The target was a bacterial TIGR04076 family protein: MGEDQVRDIVKQIVDITDEDWETFKTGSPGVYKFFTQIEQVGKHRIVAEVIESHYCAAGLKKGQKIVIEGGALIPEKSTAPLCMRAIGPLTGFVNTILEKIVDGQDPNDRVFKVAECLDPGLEAGGLGKVKFAVRTEPM

The starting nanobody, numbered sequentially along its chain, was: QVQLQESGGGLVQPGGSLRLSCAASGSIAGIQKNGWYRQPPGKQREWVATIDIGDGTNYADSVKGRFAISRDNAKNTVYLQMNDLKPEDTAVYYCNALEHFYFSWGQGTQVTVSS

Computed backbone of the complex, before any changes:
């Protein structure tokens, strides 16, 4: 993708001024690379699916999903309660997936595919434990 | 999926006007921005205008004051009113829709400005 095409996409997405574009282009090479791959990023939906739930006070149940698109949590496509103790641990998975997409790698080929909520579970001094399988799907 | 269909292109004399339409269908509830791009003969596609969900608009400098983007939510249609058309506005015009970073594109409609 050429520079003019990246600029036009960034202007559509965030309405950047010409002056700030010049600052961004030279000062933010990593984020510039992200925008050169933005259409590939946009073709993926991130899904965190509950695969285990034990005594969850927020009411998460096996089979429910938290849906993330373009780094944003999408409540209307999510079937799970959006518990903050679950969302926090998901941020690392989301960032790793985005980095893989930007680098042209398979975003489902990761060292860790399962996230846990912050509650350590009954045997570890907590109570409710939720586990998510985190994957990408086509948009 | 979002499907987009442009209409309203054609041949017009310099100084004339056209209104392009972009009808959206399918899974449209998540669209946050709509835009128009154009591809002049022998050139790359370039951005023309954007409208967001709050009706905020932005335009390329080359069309400011001459073009106006608008939206009719009841018809799921986005418009580009093009006034004071010039030969350099000759291009295939494409509409798009953005759901976060997912881009959906129409097939394009030809606008030709010549005597």
């Amino acid at each position: 993708m050429g520079e003019d095409q990246v600029r036009d996409i960034v202007k559509q997405i965030v309405d950047i001024t010409d002056e700030d574009w010049e600052t961004f282009k030279t000062g933010s090479p990593g984020v510039y690379k992200f925008f050169t791959q933005i259409e590939q990023v946009g073709k993926h939906r991130i899904v965190a699916e509950v695969i285990e739930s034990h005594y969850c006070a927020a009411g998460l149940k096996k089979g429910q999903k938290i849906v993330i698109e373009g780094g944003a949590l999408i409540p209307e496509k999510s079937t799970a309660p959006l518990c903050m103790r679950a969302i926090g641990p998901l941020t690392g998975f989301v960032n790793t997936i985005l980095e893989k997409i930007v680098d042209g790698q398979d975003p489902n080929d990761r060292v860790f595919k399962v996230a846990e909520c912050l509650d350590p579970g009954l045997e570890a001094g907590g109570l409710g434990k939720v586990k998510f399988a985190v994957r990408t799907e086509p948009m | 999926q979002v499907q987009l269909q442009e209409s309203g292109g054609g041949l017009v004399q310099p100084g004339g006007s056209l209104r392009l339409s972009c009808a959206a269908s399918g899974s449209i509830a998540g669209i946050q921005k709509n835009g128009w791009y154009r591809q002049p003969p022998g050139k790359q596609r370039e951005w023309v205008a954007t409208i967001d969900i709050g009706d905020g608009t932005n335009y390329a400098d080359s069309v400011k004051g001459r073009f106006a983007i608008s939206r009719d939510n009841a018809k799921n249609t986005v418009y580009l009113q093009m006034n004071d058309l010039k030969p350099e506005d000759t291009a295939v015009y494409y509409c798009n829709a953005l759901e976060h970073f997912y881009f959906s594109w129409g097939q394009g409609t030809q606008v030709t400005v010549s005597s």

All structures and binding effects described here were predicted by computation, and none was measured.

The first mutant, G35R/E99D, had far lower predicted affinity than the starting design. Binder G35, in CDR1, had only grazed target Q12, while E99, in CDR3, had formed a salt bridge with target K77 close to the like charge of target E69. The mutant could not be placed reliably on the target, so there were no new contacts to inspect. Arginine may have been too bulky beside Q12, or the shorter aspartate may have fallen short of K77.

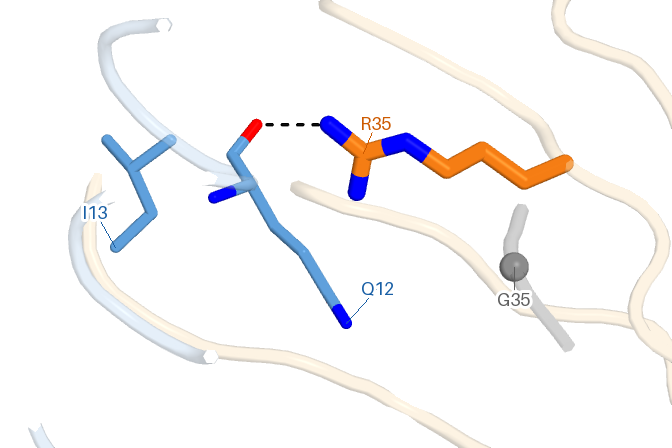
G35R is shown with target Q12 and I13, with the old residue in gray, the new side chain in orange and the target residues in blue. In every panel, a dashed line is a polar contact in that particular model; the text counts only contacts that most of the models share.

With H100N/Y102L, also made from the starting design, computed binding went down sharply. In CDR3, H100 had rested against target I74, and Y102 against target G42 and M139. Both rings gave way to smaller side chains, and no convincing complex emerged. Lost packing was a plausible cause, though neither replacement could be blamed alone.

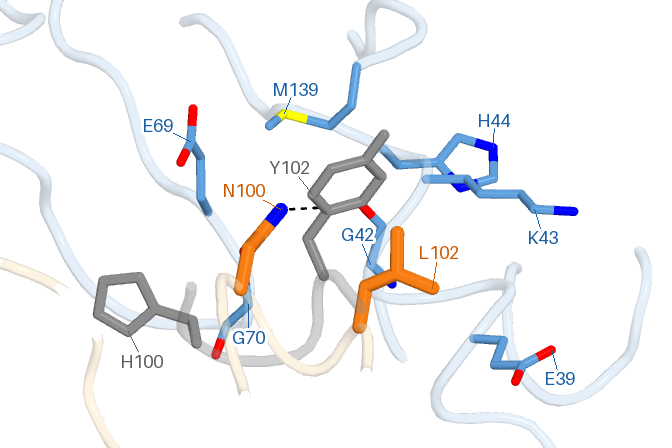
H100N/Y102L is shown among target residues including G42, E69, G70 and M139.

G35D/E99D/Y102A greatly reduced predicted binding. It put a carboxylate at the binder position bordering target Q12, shortened the acid that had paired with target K77, and removed the ring that had covered target G42 and M139. Any of these could have been costly, and without a dependable bound structure their effects could not be told apart.

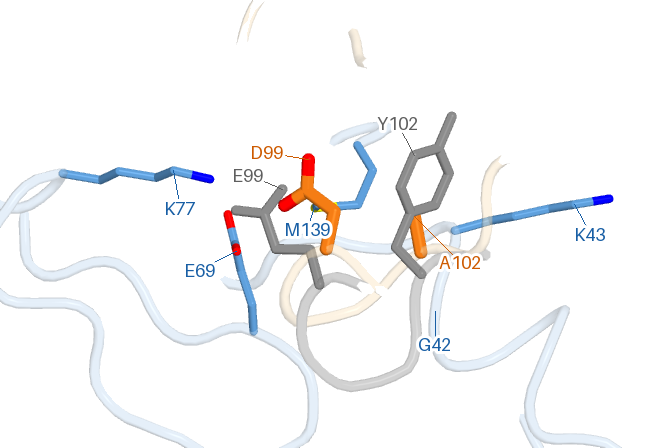
Y102A and E99D are shown with the mutant laid onto the starting design's pose, near target G42, E69, K77 and M139.

Predicted affinity decreased steeply for N34M/H100F/Y102E. Binder N34, in CDR1, had made only marginal contact with target Q12, whereas H100 and Y102 had supplied the packing against target I74, G42 and M139. Phenylalanine kept a ring at position 100, but glutamate put a negative charge where an aromatic surface had been. The binding mode became uncertain, and the starting design was retained.

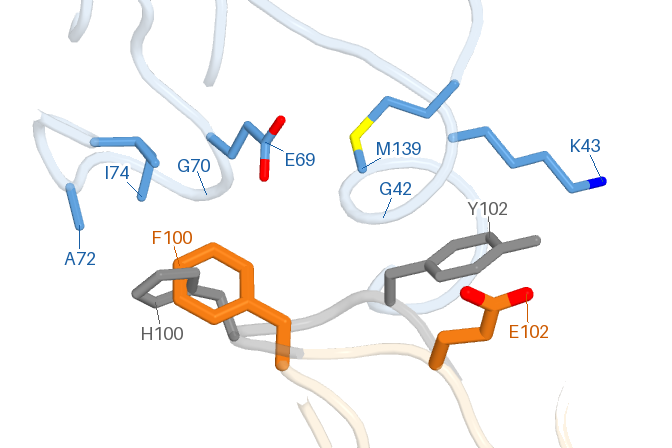
H100F and Y102E are shown with target residues including G42, E69, I74 and M139.

The single replacement G35T was expected to hurt binding severely. Glycine had scarcely reached target Q12, and threonine added a branched, hydroxyl-bearing side chain at that spot. No trustworthy pose was obtained, so the contacts did not explain why this modest addition was so poorly tolerated in the starting design.

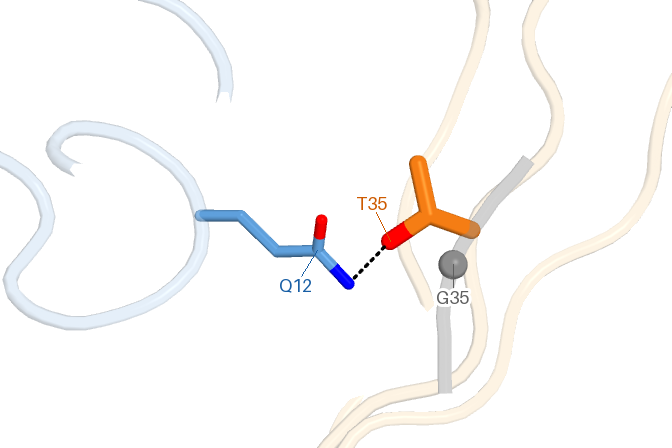
G35T is shown beside target Q12.

L98V, in CDR3, also gave much lower predicted affinity. The leucine had just brushed target I13, and the valine mutant had no well-defined position on the target. Valine is shorter and branches nearer the backbone, so it may have withdrawn hydrophobic surface from I13 or altered the shape of the loop.

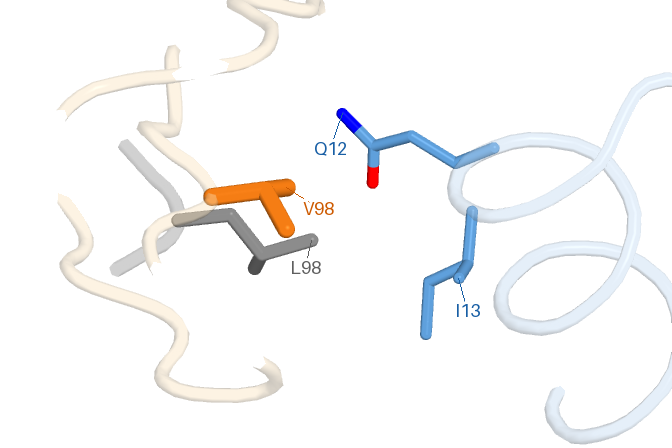
L98V is shown near target Q12 and I13.

Y102E on its own sent computed binding far down. The tyrosine had lain against target G42 and M139, and with glutamate there the complex could not be modelled with confidence. A carboxylate is costly to strip of water and probably made a poor partner for that uncharged patch. This replacement could have been enough to account for the result with N34M/H100F/Y102E.

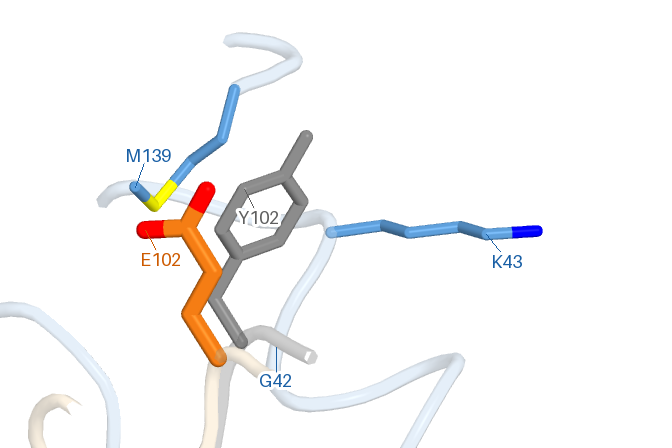
Y102E is shown with target G42, K43 and M139.

For E99R/F101L, predicted binding was again greatly reduced. Binder F101 had nestled among target I13, F34, I38 and G70, a largely hydrophobic site that leucine would be expected to fill less fully. Reversing the charge at binder position 99 might have suited target E69, but it also removed the acidic partner of target K77. No reliable structure was available to show which mattered more.

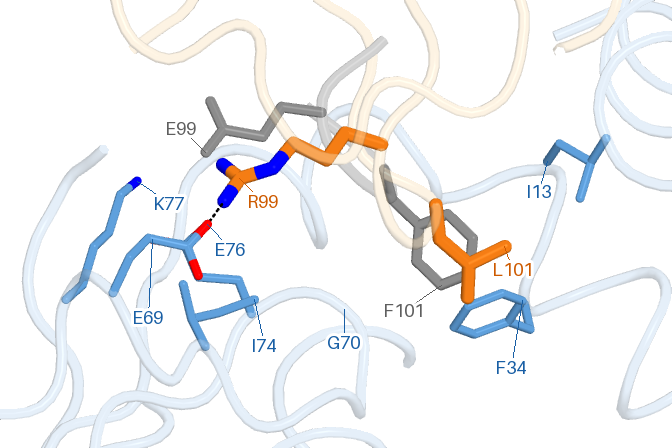
E99R/F101L is shown with target residues including I13, F34, E69 and K77.

N58R/L98M/Y102R increased predicted affinity and became the best design so far. In CDR2, N58 had hydrogen-bonded to target D15. The longer R58 instead reached the backbone of target K11 and Q12 while lying along V14 and D15. The target helix ended here, and the exposed carbonyls at such a helix end are natural partners for arginine. Binder M98 made real contact with target I13, which leucine had only skimmed, and R102 preserved the packing against target G42 and M139, so a ring was not essential there. Binder F103 also traded its contact with target E39 for one with I13. The new interactions of R58 and M98 offered likely explanations, but the three replacements were tested and carried forward together.

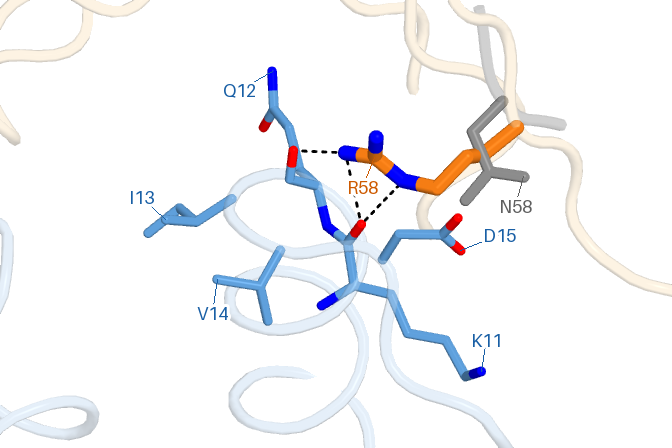
N58R is shown with target K11, Q12, I13, V14 and D15.

When G35T was added to this design, predicted binding was essentially unchanged. T35 now packed against target Q12 and hydrogen-bonded to it, but binder T50 lost its contact with Q12 and binder R102 its packing on target G42. Binder E99 was also no longer close to target E69. The gains and losses may simply have cancelled, and the replacement was not kept.

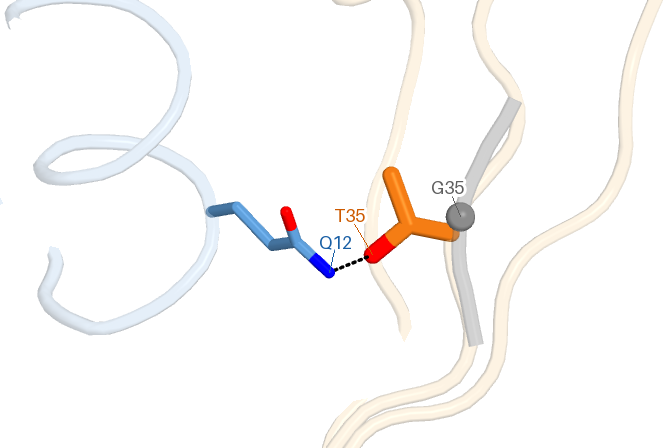
G35T is shown with target Q12 in the N58R/L98M/Y102R background.

K33N/I53T improved predicted binding, and both replacements joined the best design so far. In CDR1, K33 had leaned on target I13 and hydrogen-bonded to its backbone, whereas the shorter, neutral N33 bonded to target Q12. Amide side chains can both donate and accept hydrogen bonds, which makes asparagine a good match for glutamine. Binder position 53, in CDR2, had no persistent target contact before or after. Elsewhere, binder E99 ceased to sit near target E69, and binder R102 lost its packing against target G42. The contacts pointed toward N33, although an indirect contribution from T53 could not be excluded.

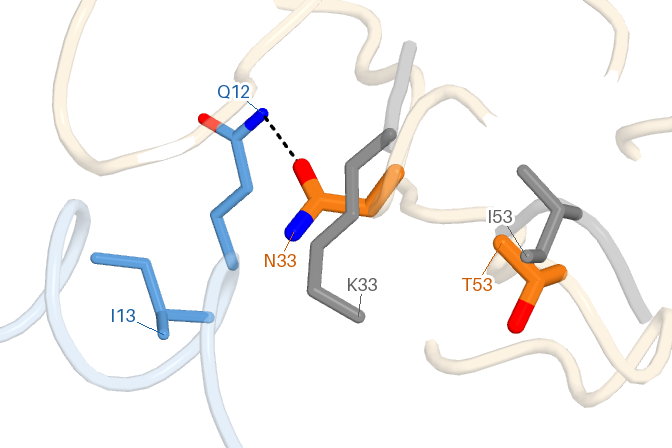
K33N/I53T is shown with target Q12 and I13.

G35T was then made in this updated background, and computed binding went up. Where glycine had offered almost nothing, threonine again packed against target Q12 and formed a hydrogen bond with it. This time binder T50 kept its contact with Q12, and binder F103 gained one. These apparently outweighed a lost hydrogen bond from binder R102 to the backbone of target G42 and the return of binder E99 to the vicinity of target E69. The same replacement had thus been very harmful, neutral and helpful in three backgrounds. Only K33N/I53T separated the latter two, which suggested that N33 helped arrange the surroundings of Q12 to admit threonine. T35 was carried forward.

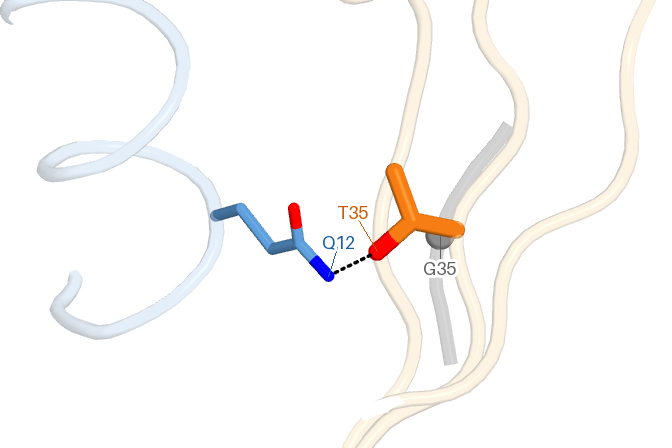
G35T is shown with target Q12 in the background that included K33N/I53T.

N96T lowered predicted affinity relative to the best design so far. Binder N96, at the start of CDR3, had hydrogen-bonded to target Q12, while T96 hardly reached it. No other contact changed, so the missing bond was the simplest explanation. Threonine is polar too, but its hydroxyl sits closer to the backbone than the amide of asparagine. N96 stayed.

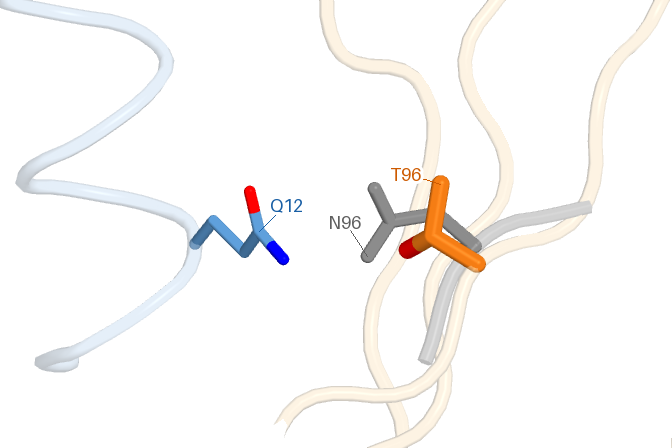
N96T is shown beside target Q12.

With T50I/R58K/F101L, predicted affinity decreased markedly. Binder I50, in CDR2, still touched target Q12, and L101 met the same target residues as the phenylalanine had. K58 formed a salt bridge with target D15, but gave up the arginine's hydrogen bonds to the backbone of target K11, Q12 and I13, along with its packing on V14. Binder W47 lost contact with target Q12, and new contacts from binder N33, Q44 and F103 did not compensate. An exposed salt bridge was probably a poor exchange for those backbone bonds, though looser filling by leucine or the loss of the T50 hydroxyl could also have contributed.

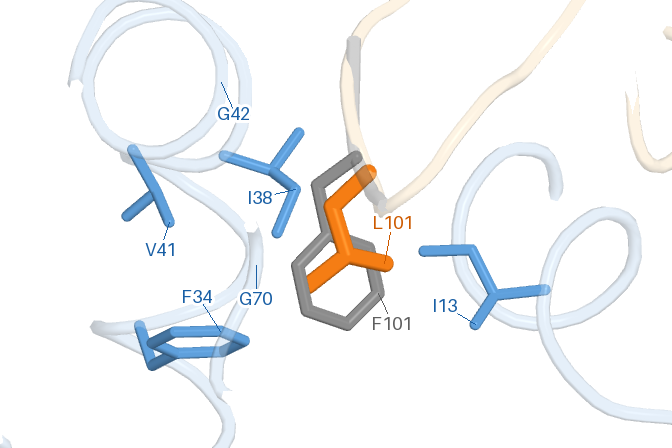
F101L is shown among target I13, F34, I38, V41, G42 and G70.

T35F/R58M/F103W was expected to hurt binding greatly. Phenylalanine replaced the small binder side chain that had hydrogen-bonded to target Q12, and methionine could not reproduce the bonds from R58 to the target backbone. Tryptophan enlarged a CDR3 residue already in contact with target Q12, I38 and E39. No credible complex was obtained, so crowding and lost hydrogen bonds remained inferences.

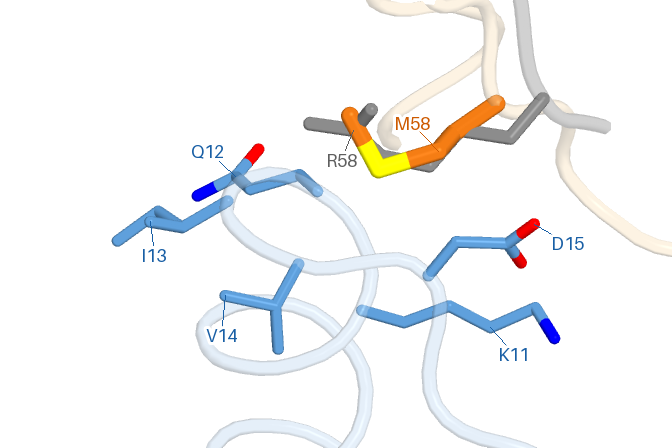
R58M is shown with the target stretch from K11 to D15.

Computed binding also went down a long way with N33D/T35D/F101L. Binder N33 and T35 had both been neutral hydrogen-bond partners of target Q12. Charged aspartates can only accept such bonds, and two close together would tend to repel each other. F101L again reduced the bulk facing target I13, F34 and I38. The pose was unresolved, and although every mutant containing F101L had fared badly, none had tested it alone.

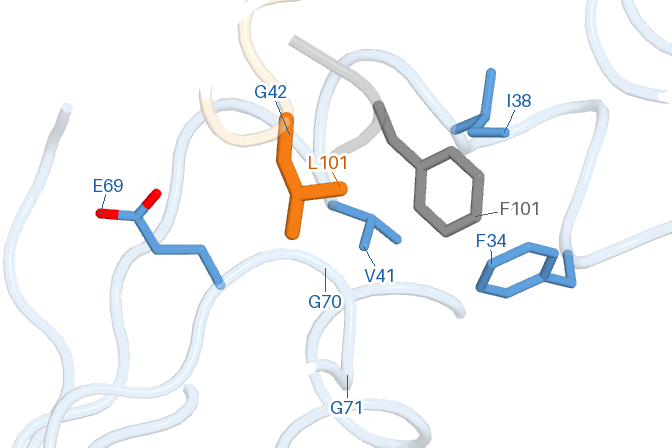
F101L is shown with the mutant laid onto the earlier design's pose, near target residues including F34, I38 and G70.

N96T/M98S left predicted binding much reduced. T96 again failed to hydrogen-bond to target Q12, and S98 gave up the methionine's packing on target I13 for a glancing contact with Q12. Binder N33 lost its bond to Q12 as well. The decline was larger than with N96T alone, which implicated M98S in this background and suggested that a long hydrophobic side chain there also supported the polar contacts nearby.

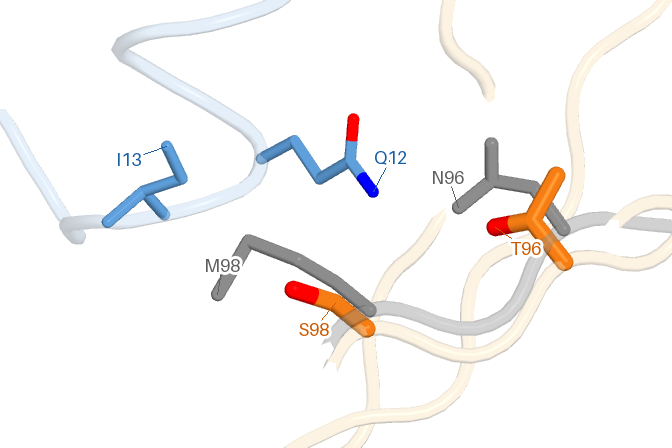
N96T/M98S is shown with target Q12 and I13.

For N33E/T35A/F103W, predicted affinity was lower. Binder E33 rested on target I13 instead of bonding to Q12, and A35 still touched Q12 but had no hydroxyl to offer. Binder W103 spread across target I9, Q12, I13 and I38 and hydrogen-bonded to Q12, while binder T50 gained a bond to that residue's backbone. These additions apparently did not make up for the bonds lost at positions 33 and 35, and the effect of the tryptophan itself remained unknown.

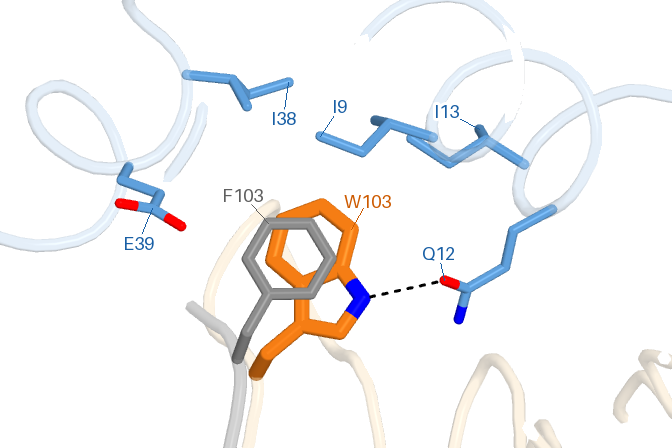
F103W is shown with target I9, Q12, I13, I38 and E39.

The best design overall was K33N/G35T/I53T/N58R/L98M/Y102R, with a confidently modelled interface and far higher predicted affinity than the starting nanobody. Its sequence was: QVQLQESGGGLVQPGGSLRLSCAASGSIAGIQNNTWYRQPPGKQREWVATIDTGDGTRYADSVKGRFAISRDNAKNTVYLQMNDLKPEDTAVYYCNAMEHFRFSWGQGTQVTVSS

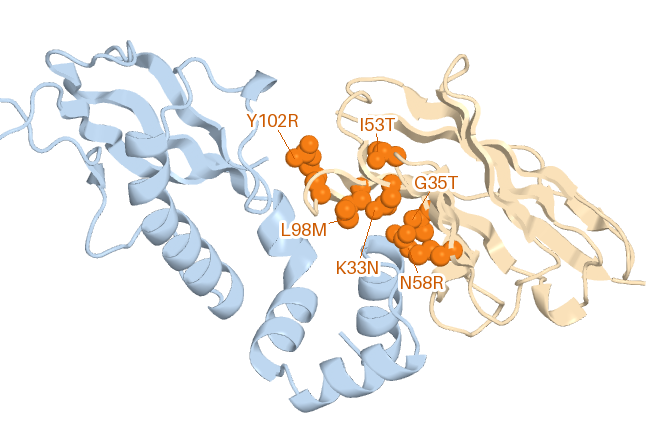
The whole final complex is shown with the target in pale blue, the binder in pale orange and the side chains that differ from the start as orange spheres.

Taken together, the predictions favored a binder that surrounded target Q12 with neutral hydrogen-bond partners of suitable length. Binder N33, T35, N96 and framework Y37 supplied these, while W47, T50 and F103 packed around the glutamine. W47 also lay against target D8 and K11. At binder position 58, the preferred design had an arginine that reached the backbone at the end of the target helix. The hydrophobic part of the interface was best served by a long methionine at 98 against target I13 and a phenylalanine at 101 among target I13, F34, I38 and G70. At the edge, binder H100 covered target I74, and either tyrosine or arginine at 102 could lie against target G42 and M139.

The predictions argued most directly against threonine at binder position 96, shorter side chains at 98 and glutamate at 102. Acids at 33 or 35, bulky residues at 35, lysine or methionine at 58 and leucine at 101 also appeared unfavorable, though they were seen only alongside other replacements. Threonine at 35 was favored only once other replacements were in place, so the binder residues around target Q12 were best judged as a group.